# Antibody mutations against a thioredoxin family protein

The target was a thioredoxin family protein from Pseudomonadota.

Target sequence: MNVRIIATHDCSHYRNLERELKDLAVVYEVLFVEDHPEIVERYSIRHSPSLVVDDEVVFRRQPTEDELRALFKRS

Starting Fv, with heavy chain (HC) and light chain (LC) each numbered sequentially: VH: EVTLKESGPALVKPTQTLTLTCTFSGFSLSTKGMSVGWIRQPPGKALEWLANIYWNDNKTYNPSLKNRLTISKDTSKNQVVLTMTNMDPVDTATYYCARWRGIRTSVWGQGTMVTVSS VL: DIQMTQSPSSLSASVGDRVTITCLASEDVWIFLAWYQQKPGKAPKLLIYATYSLESGVPSRFSGSGSGTDYTLTISSLQPEDFATYYCQQSDRGLYTFGGGTKVEIK

Predicted complex (target, then binder):
Amino acid sequence: MNVRIIATHDCSHYRNLERELKDLAVVYEVLFVEDHPEIVERYSIRHSPSLVVDDEVVFRRQPTEDELRALFKRS
Amino acid sequence: EVTLKESGPALVKPTQTLTLTCTFSGFSLSTKGMSVGWIRQPPGKALEWLANIYWNDNKTYNPSLKNRLTISKDTSKNQVVLTMTNMDPVDTATYYCARWRGIRTSVWGQGTMVTVSS
Amino acid sequence: DIQMTQSPSSLSASVGDRVTITCLASEDVWIFLAWYQQKPGKAPKLLIYATYSLESGVPSRFSGSGSGTDYTLTISSLQPEDFATYYCQQSDRGLYTFGGGTKVEIK
């Protein structure tokens, strides 16, 4: 399972998403829009943060803690 | 230290093809996220982007000029080459090359003036 | 093609003035907005990228703001070295469009 947070450098909210994924023991990476603008076009990203799982955008906004638990804990 | 320098003819006749070379040092165009591109500026007028070439050999072109532009790179020489066909007096401008790191264009060449005249 | 409408095209100001320059994009460009300063005979100098991020070495009197289609460069207290032409530039989808420029002249 490949989990990526897509964020801007100035967005403070992605760090909150990082903490929540760590609490769920989910392995992830962060990709910054400023360094990789091509990912914006590939995934039609318009919000920081956004969450991509296995090459599919699952959230185009900050997910709630309950949404993250539903996504990862059932697996 | 990152540097870029433009070279090519100062004078081109109408209908001729312009070839410009950007020679750079202090970075590798093979590094992920890097690109080199061209911007021009007619005397007293606004900046106009022309084309970029990326580390992975992807290319982007100004849609209004796409039919006239070709961009390429020679990694062995640290060079990027722009070719622009069918030059016209309205193409008279200073031509800059610049280095992008992601979306940041923090390093520019000094520019080279190209005059298109009979 | 995303069009950038920059205003005003020129302005006259005095040292110490607050200066505001605007750019309107023909469609949403999100964070992909940069501001450049250019002095006669010189290459443009990046001031601000990603709408509000100051490039290294740029004085804090420069600030950027905006979202969607409406973007602003502000110089909080104009200095003698700030008389120049300013350009906005969008970079959404790997295509670049500059505004028409704003010439800031001494009053």

All structures and binding effects here came from computation rather than measurement.

## Round 1: LC Tyr52Lys

LC Tyr52, in CDR-L2, only grazed target Asp10. The model's output for Tyr52Lys was improved binding, and the mutation was carried forward.

The lysine settled against Asp10. A flexible, positively charged side chain probably suited that carboxylate better than a neutral aromatic ring did.

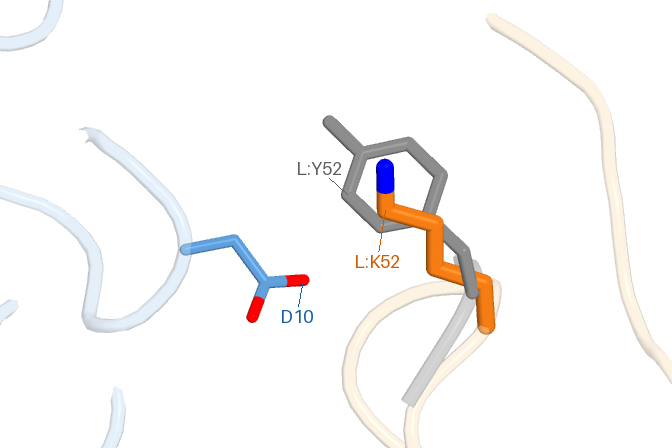
LC Tyr52Lys beside target Asp10, with the old side chain in gray, the new one in orange and the target in blue. Throughout, dashed lines are the polar contacts of just the one model drawn; the text goes by what most predictions agree on, which may be fewer bonds.

## Round 2: HC Gly102Leu

HC Gly102, in CDR-H3, lay in light contact with target Glu34, Asp35 and Pro37. Gly102Leu was flagged for a large predicted affinity loss and was dropped.

The variant could not be placed reliably on the target. Glycine needs little room and allows unusual backbone angles, and the loop may have depended on either property.

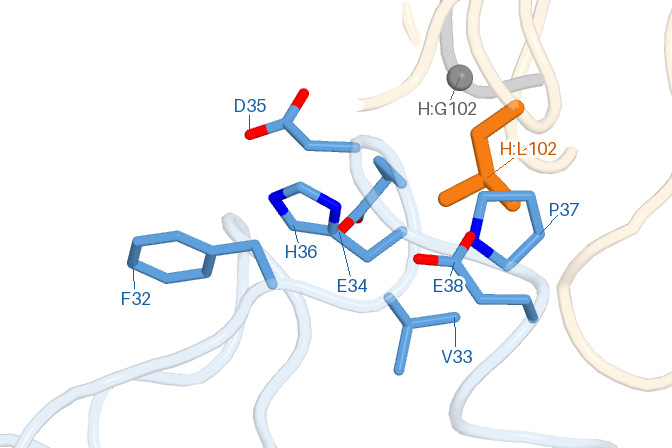
HC Gly102Leu laid onto the earlier design's pose, beside target residues Phe32 through Glu38.

## Round 3: LC Ala50Arg

LC Ala50, in CDR-L2, rested against target Glu34. Here Ala50Arg sharply lowered predicted binding, so alanine stayed.

No trustworthy model of the complex emerged. Arginine can pair with glutamate, but it needs space to do so. With a methyl group already reaching Glu34, the much longer side chain probably did not fit.

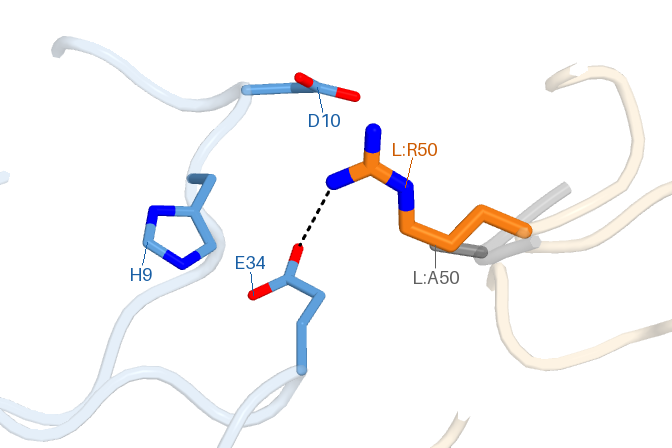
LC Ala50Arg with target His9, Asp10 and Glu34.

## Round 4: HC Trp55Lys + HC Ile103Val

HC Trp55, in CDR-H2, brushed target Glu38. HC Ile103, in CDR-H3, lay against target Glu34 and Pro37 and shared a backbone-to-backbone hydrogen bond with Glu34. As for Trp55Lys + Ile103Val, the antibody ended up binding worse in the prediction, and neither mutation was kept.

Val103 retained the isoleucine's contacts, while Lys55 found no lasting partner despite the nearby acid. Both mutations removed nonpolar surface, which may have been the cost, but their effects could not be separated.

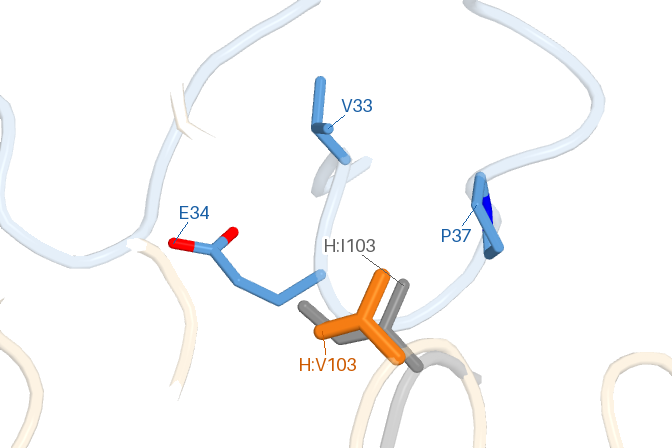
HC Ile103Val with target Val33, Glu34 and Pro37.

## Round 5: LC Gly94Met

LC Gly94, in CDR-L3, had no consistent contact with the target. For Gly94Met, the model returned improved binding, and the mutation joined LC Lys52 in the best design so far.

Methionine reached target Pro37 and Glu38, both in a helix. Its flexible, nonpolar side chain likely helped by covering part of the proline ring and the glutamate's carbon chain, surface that glycine had left unused.

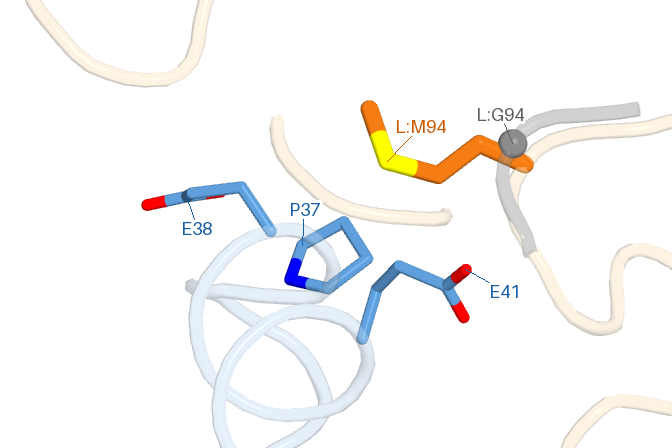
LC Gly94Met with target Pro37, Glu38 and Glu41.

## Round 6: HC Lys32Glu + HC Arg101Lys

HC Lys32, in CDR-H1, leaned on target His36, while HC Arg101, in CDR-H3, just reached target Glu34. Lys32Glu + Arg101Lys was flagged as making little difference to predicted affinity, and the pair was not adopted.

Glu32 kept only a faint contact with His36, and Lys101 skimmed Glu34 as arginine had. The His36 contact may have been worth little, although two opposing effects could also have cancelled.

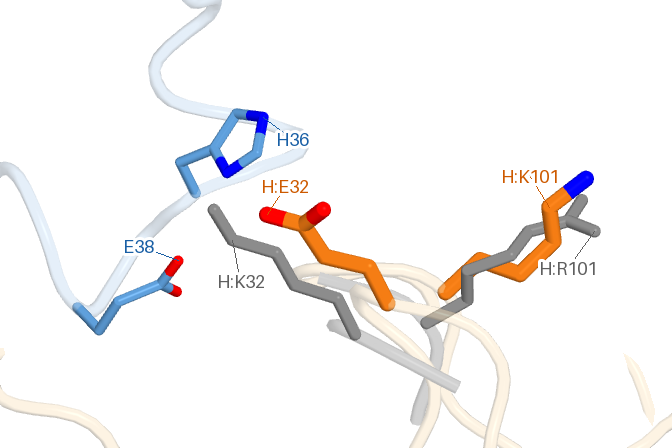
HC Lys32Glu + HC Arg101Lys with target His36 and Glu38.

## Round 7: HC Lys32Glu

This round changed only HC Lys32, the residue lying against target His36. Here Lys32Glu kept predicted binding about steady, and lysine remained.

The glutamate sat near target Glu38, bringing two negative charges together. That this carried no clear penalty suggested a position at the rim of the interface, where water could screen the charges.

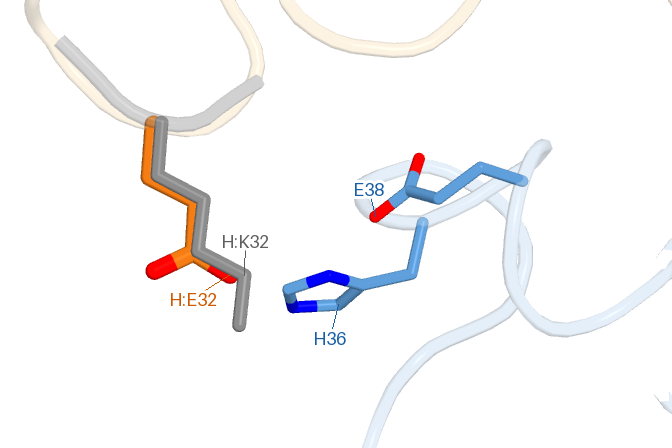
HC Lys32Glu with target His36 and Glu38.

## Round 8: HC Trp100Gly + LC Val29Ile

Neither HC Trp100, in CDR-H3, nor LC Val29, in CDR-L1, touched the target consistently. With Trp100Gly + Val29Ile, the antibody ended up binding better in the model, and both mutations were carried forward.

The new residues made no stable target contacts either, so contacts did not explain the gain. One or both may have adjusted how the binding loops sat, but neither was tested alone.

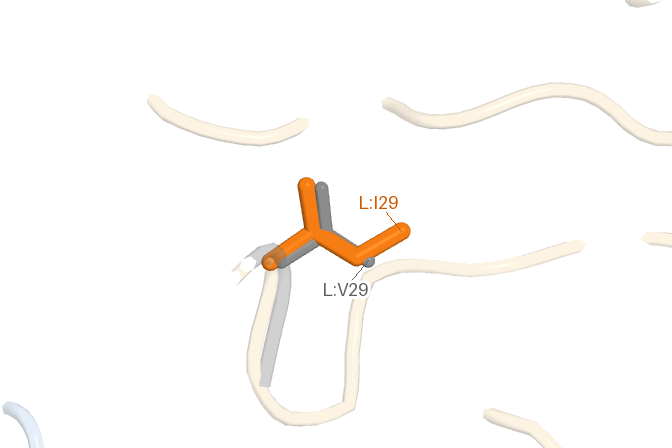
LC Val29Ile, with no target residue close enough to be drawn.

## Round 9: HC Ile103Leu + LC Asp92Ser

HC Ile103 contacted target Glu34 and Pro37 and held the backbone hydrogen bond to Glu34. LC Asp92, in CDR-L3, formed a salt bridge with target Arg46. The computed result for Ile103Leu + Asp92Ser was impaired binding, so the pair was set aside.

Leu103 kept the isoleucine's contacts and added target Val33, while Ser92 made a hydrogen bond to Arg46. LC Met94 also exchanged its contact with target Pro37 for one with Glu41. Losing the salt bridge was a plausible cause, but so was the altered shape at HC 103.

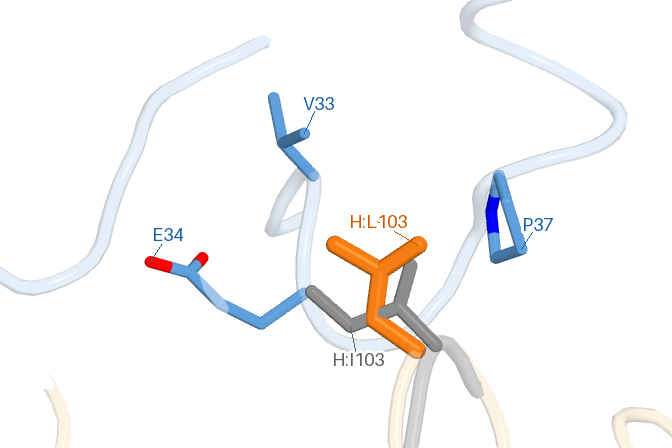
HC Ile103Leu with target Val33, Glu34 and Pro37.

## Round 10: HC Thr60Lys

HC Thr60, in CDR-H2, had no regular partner on the target. Thr60Lys was flagged as roughly neutral for predicted affinity and was not retained.

Lys60 formed a salt bridge with target Glu41, while LC Arg93 lost its contact with that same residue. The antibody seemed to have traded one partner for another, which would explain why a new salt bridge brought no net benefit.

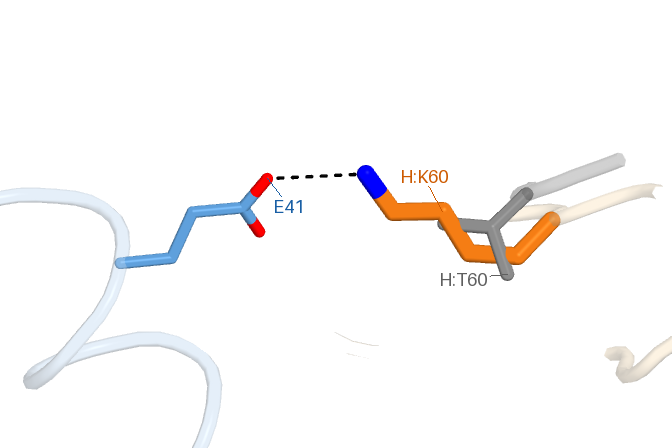
HC Thr60Lys with target Glu41.

## Round 11: LC Phe32Trp

LC Phe32, in CDR-L1, covered target Val33 and Val40. Here Phe32Trp lowered modelled binding by a wide margin, and phenylalanine stayed.

Tryptophan touched the same valines, and LC Trp30 even gained a hydrogen bond to the backbone of target Arg46, so the contacts did not account for the loss. Perhaps the larger ring strained the fit against this small hydrophobic patch.

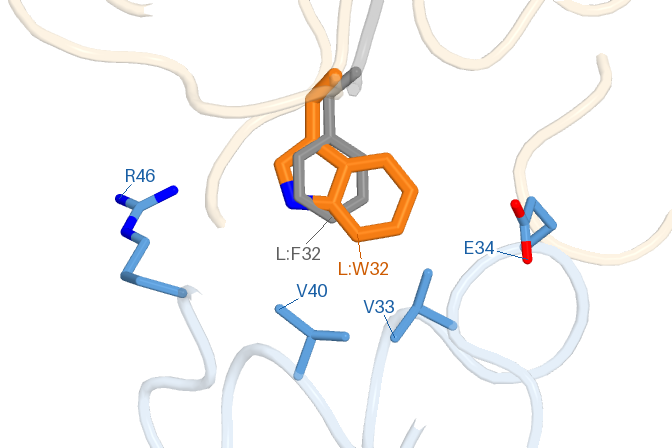
LC Phe32Trp with target Val33, Glu34, Val40 and Arg46.

## Round 12: HC Lys32Glu

In the best design so far, which now included the round 8 mutations, HC Lys32 only skimmed target His36. As for Lys32Glu on this background, the antibody was predicted to bind about as well as before, and the mutation was left out.

Glu32 again lay near the negative charge of target Glu38. A charge reversal tolerated on both backgrounds suggested that this side chain contributed little.

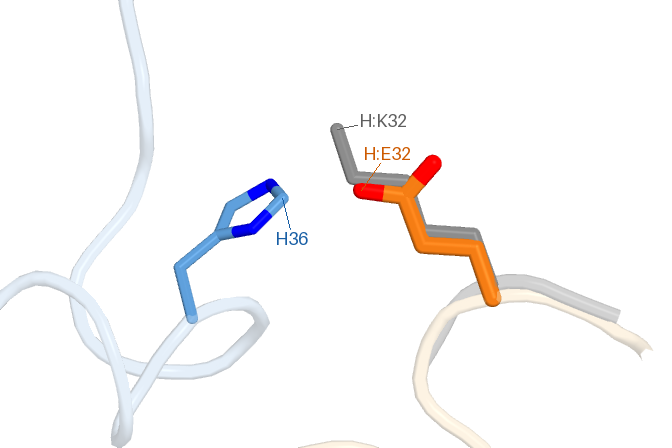
HC Lys32Glu with target His36.

## Round 13: HC Arg101Lys

HC Arg101 had only a marginal contact with target Glu34. The model's output for Arg101Lys alone was essentially unaltered binding, so arginine remained.

Lysine made the same slight contact. As in round 6, one long, positively charged side chain appeared able to stand in for the other.

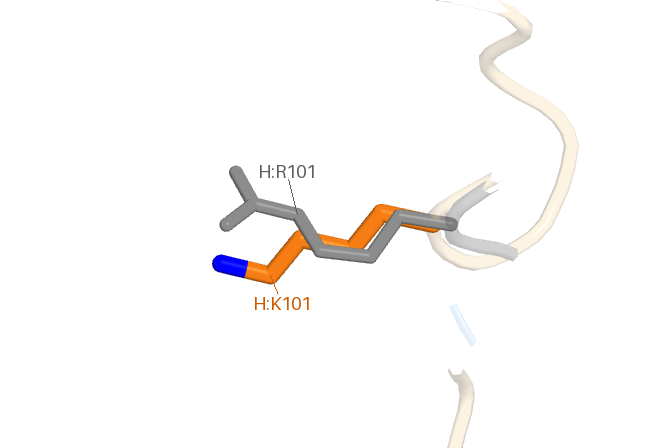
HC Arg101Lys, with no target residue near enough to be shown.

## Round 14: LC Arg93Tyr

LC Arg93, in CDR-L3, lay against target Glu41 but also near the positive charge of target Arg46. Arg93Tyr was flagged for a predicted loss of affinity and was discarded.

Tyrosine removed the like-charge pairing and hydrogen-bonded to Arg46, but gave up Glu41. A basic residue beside that acid was apparently worth more than relief from the repulsion.

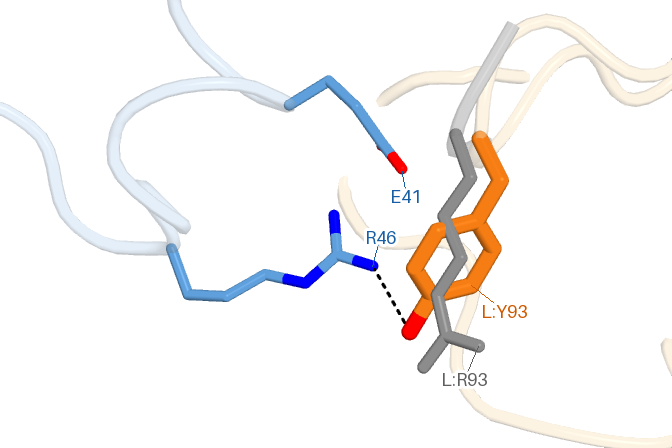
LC Arg93Tyr with target Glu41 and Arg46.

## Round 15: HC Arg101Asn

HC Arg101, still just within reach of target Glu34, was this time replaced by a shorter, neutral residue. Here Arg101Asn greatly lowered predicted binding and was not kept.

Asn101 lay against target Pro37, and the interface rearranged. HC Ile103 lost both its hydrogen bond and its packing with target Glu34, and LC Phe32 lost target Val33. New hydrogen bonds linked HC Asn58 to target Glu41 and the LC Asp28 backbone to target Arg46, while HC Lys32 came near the like charge of target Arg42.

Since lysine had been tolerated, length or positive charge at HC 101 probably helped hold the central contacts in position.

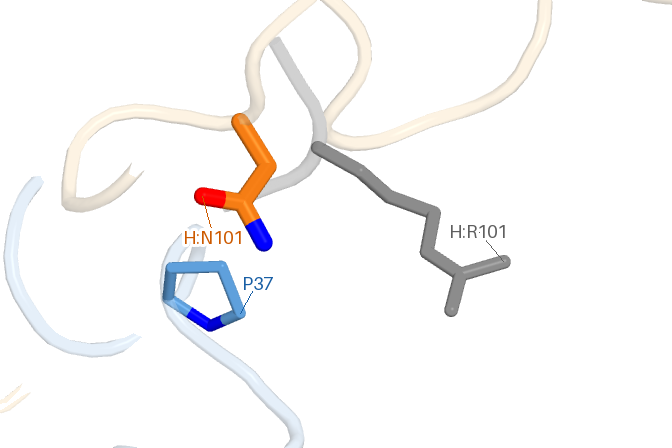
HC Arg101Asn with target Pro37, the old binder laid onto the new pose.

## Round 16: LC Tyr49Arg

LC Tyr49, a framework residue next to CDR-L2, lightly touched target Glu34. With Tyr49Arg, the antibody ended up binding far worse in the prediction, so tyrosine stayed.

The model did not settle on a dependable binding arrangement. As in round 3, an arginine introduced near Glu34 fared badly despite its complementary charge. The tyrosine ring may have been supporting the neighbouring loops.

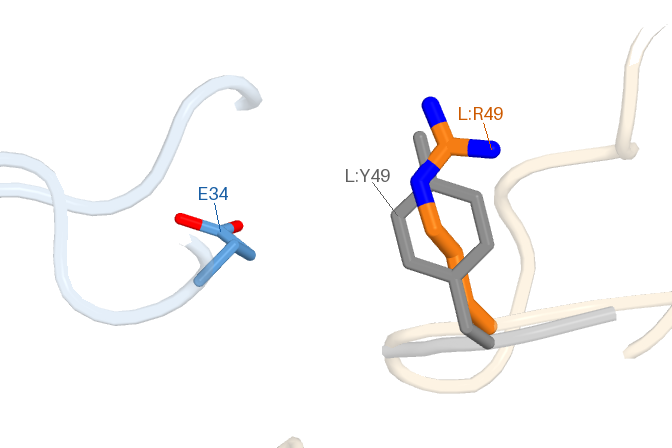
LC Tyr49Arg with target Glu34.

## Round 17: HC Gly102Pro

HC Gly102 made glancing contacts with target Glu34, Asp35 and Pro37. For Gly102Pro, the model returned severely impaired binding, and glycine was retained.

The complex was too uncertain for its contacts to be read. Proline and leucine both add bulk and restrict the backbone relative to glycine, so either effect could have disturbed the loop beside the HC Ile103 hydrogen bond.

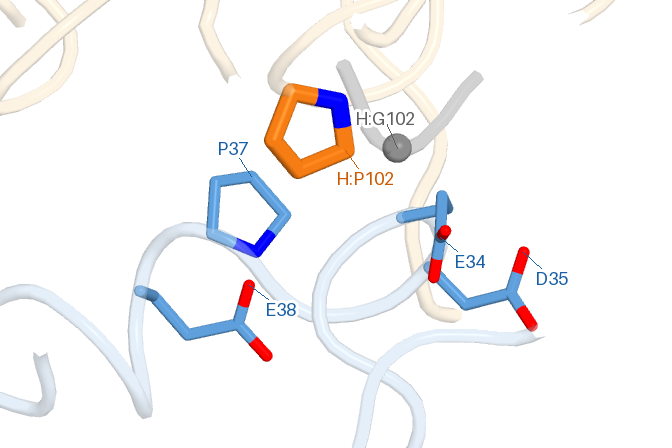
HC Gly102Pro laid onto the earlier design's pose, with target Glu34, Asp35, Pro37 and Glu38.

## Round 18: LC Asp28Gln + LC Ile31Trp

In CDR-L1, LC Asp28 grazed target Arg46, while LC Ile31 nestled against target Thr8, Val33 and Glu34. Asp28Gln + Ile31Trp was flagged for a large drop in predicted affinity, and neither mutation was kept.

No convincing placement on the target was found. Tryptophan may have overfilled the isoleucine's space, though removing a negative charge near Arg46 could also have contributed.

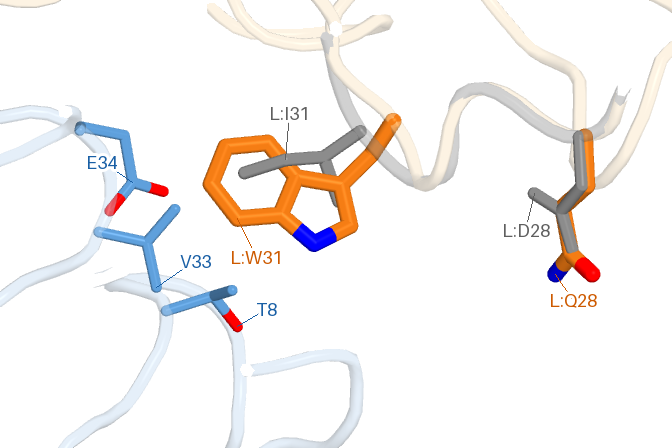
LC Asp28Gln + LC Ile31Trp laid onto the earlier design's pose, with target Thr8, Val33 and Glu34.

## The final design

The best design overall carried HC Trp100Gly + LC Val29Ile + LC Tyr52Lys + LC Gly94Met. It was predicted to bind far better than the start, and its interface was modelled with moderate confidence.

Final sequence: VH: EVTLKESGPALVKPTQTLTLTCTFSGFSLSTKGMSVGWIRQPPGKALEWLANIYWNDNKTYNPSLKNRLTISKDTSKNQVVLTMTNMDPVDTATYYCARGRGIRTSVWGQGTMVTVSS VL: DIQMTQSPSSLSASVGDRVTITCLASEDIWIFLAWYQQKPGKAPKLLIYATKSLESGVPSRFSGSGSGTDYTLTISSLQPEDFATYYCQQSDRMLYTFGGGTKVEIK

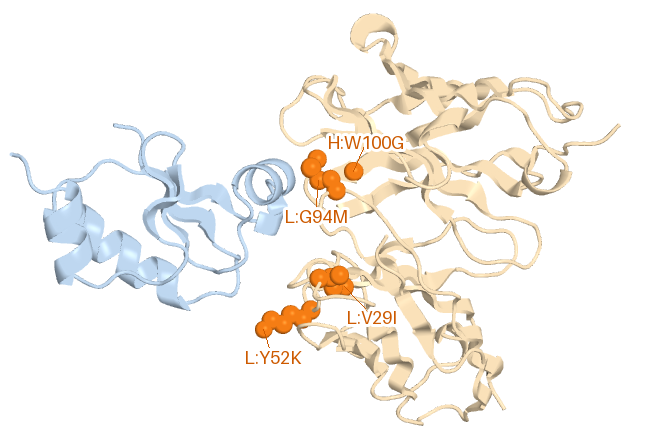
The whole final complex, with the target in pale blue, the binder in pale orange and the side chains that differ from the start as orange spheres.

## What this target wanted from a binder

The predictions favored a closely fitted hydrophobic centre. LC Trp30 covered target Thr8, Val33, Ile45, Arg46 and His47, with LC Ile31 on Thr8, Val33 and Glu34, and LC Phe32 on Val33 and Val40. HC Ile103 added packing against target Glu34 and Pro37 and a backbone hydrogen bond to Glu34. HC Trp55 rested on target Glu38, and a flexible, nonpolar methionine at LC 94 extended the coverage of Pro37 and Glu38.

Around that centre, they favored complementary charges where there was room: LC Lys52 in a salt bridge with target Asp10, LC Asp92 in another with target Arg46, and LC Arg93 beside target Glu41. Close to target Glu34, they preferred glycine at HC 102, alanine at LC 50, tyrosine at LC 49 and a long basic residue at HC 101. HC 32 accepted either charge.

The predictions argued against arginine at LC 49 or 50, leucine or proline at HC 102, asparagine at HC 101, tryptophan at LC 32 and tyrosine at LC 93. Overall, they favored reaching unused target surface while preserving the tight fit around Val33 and Glu34.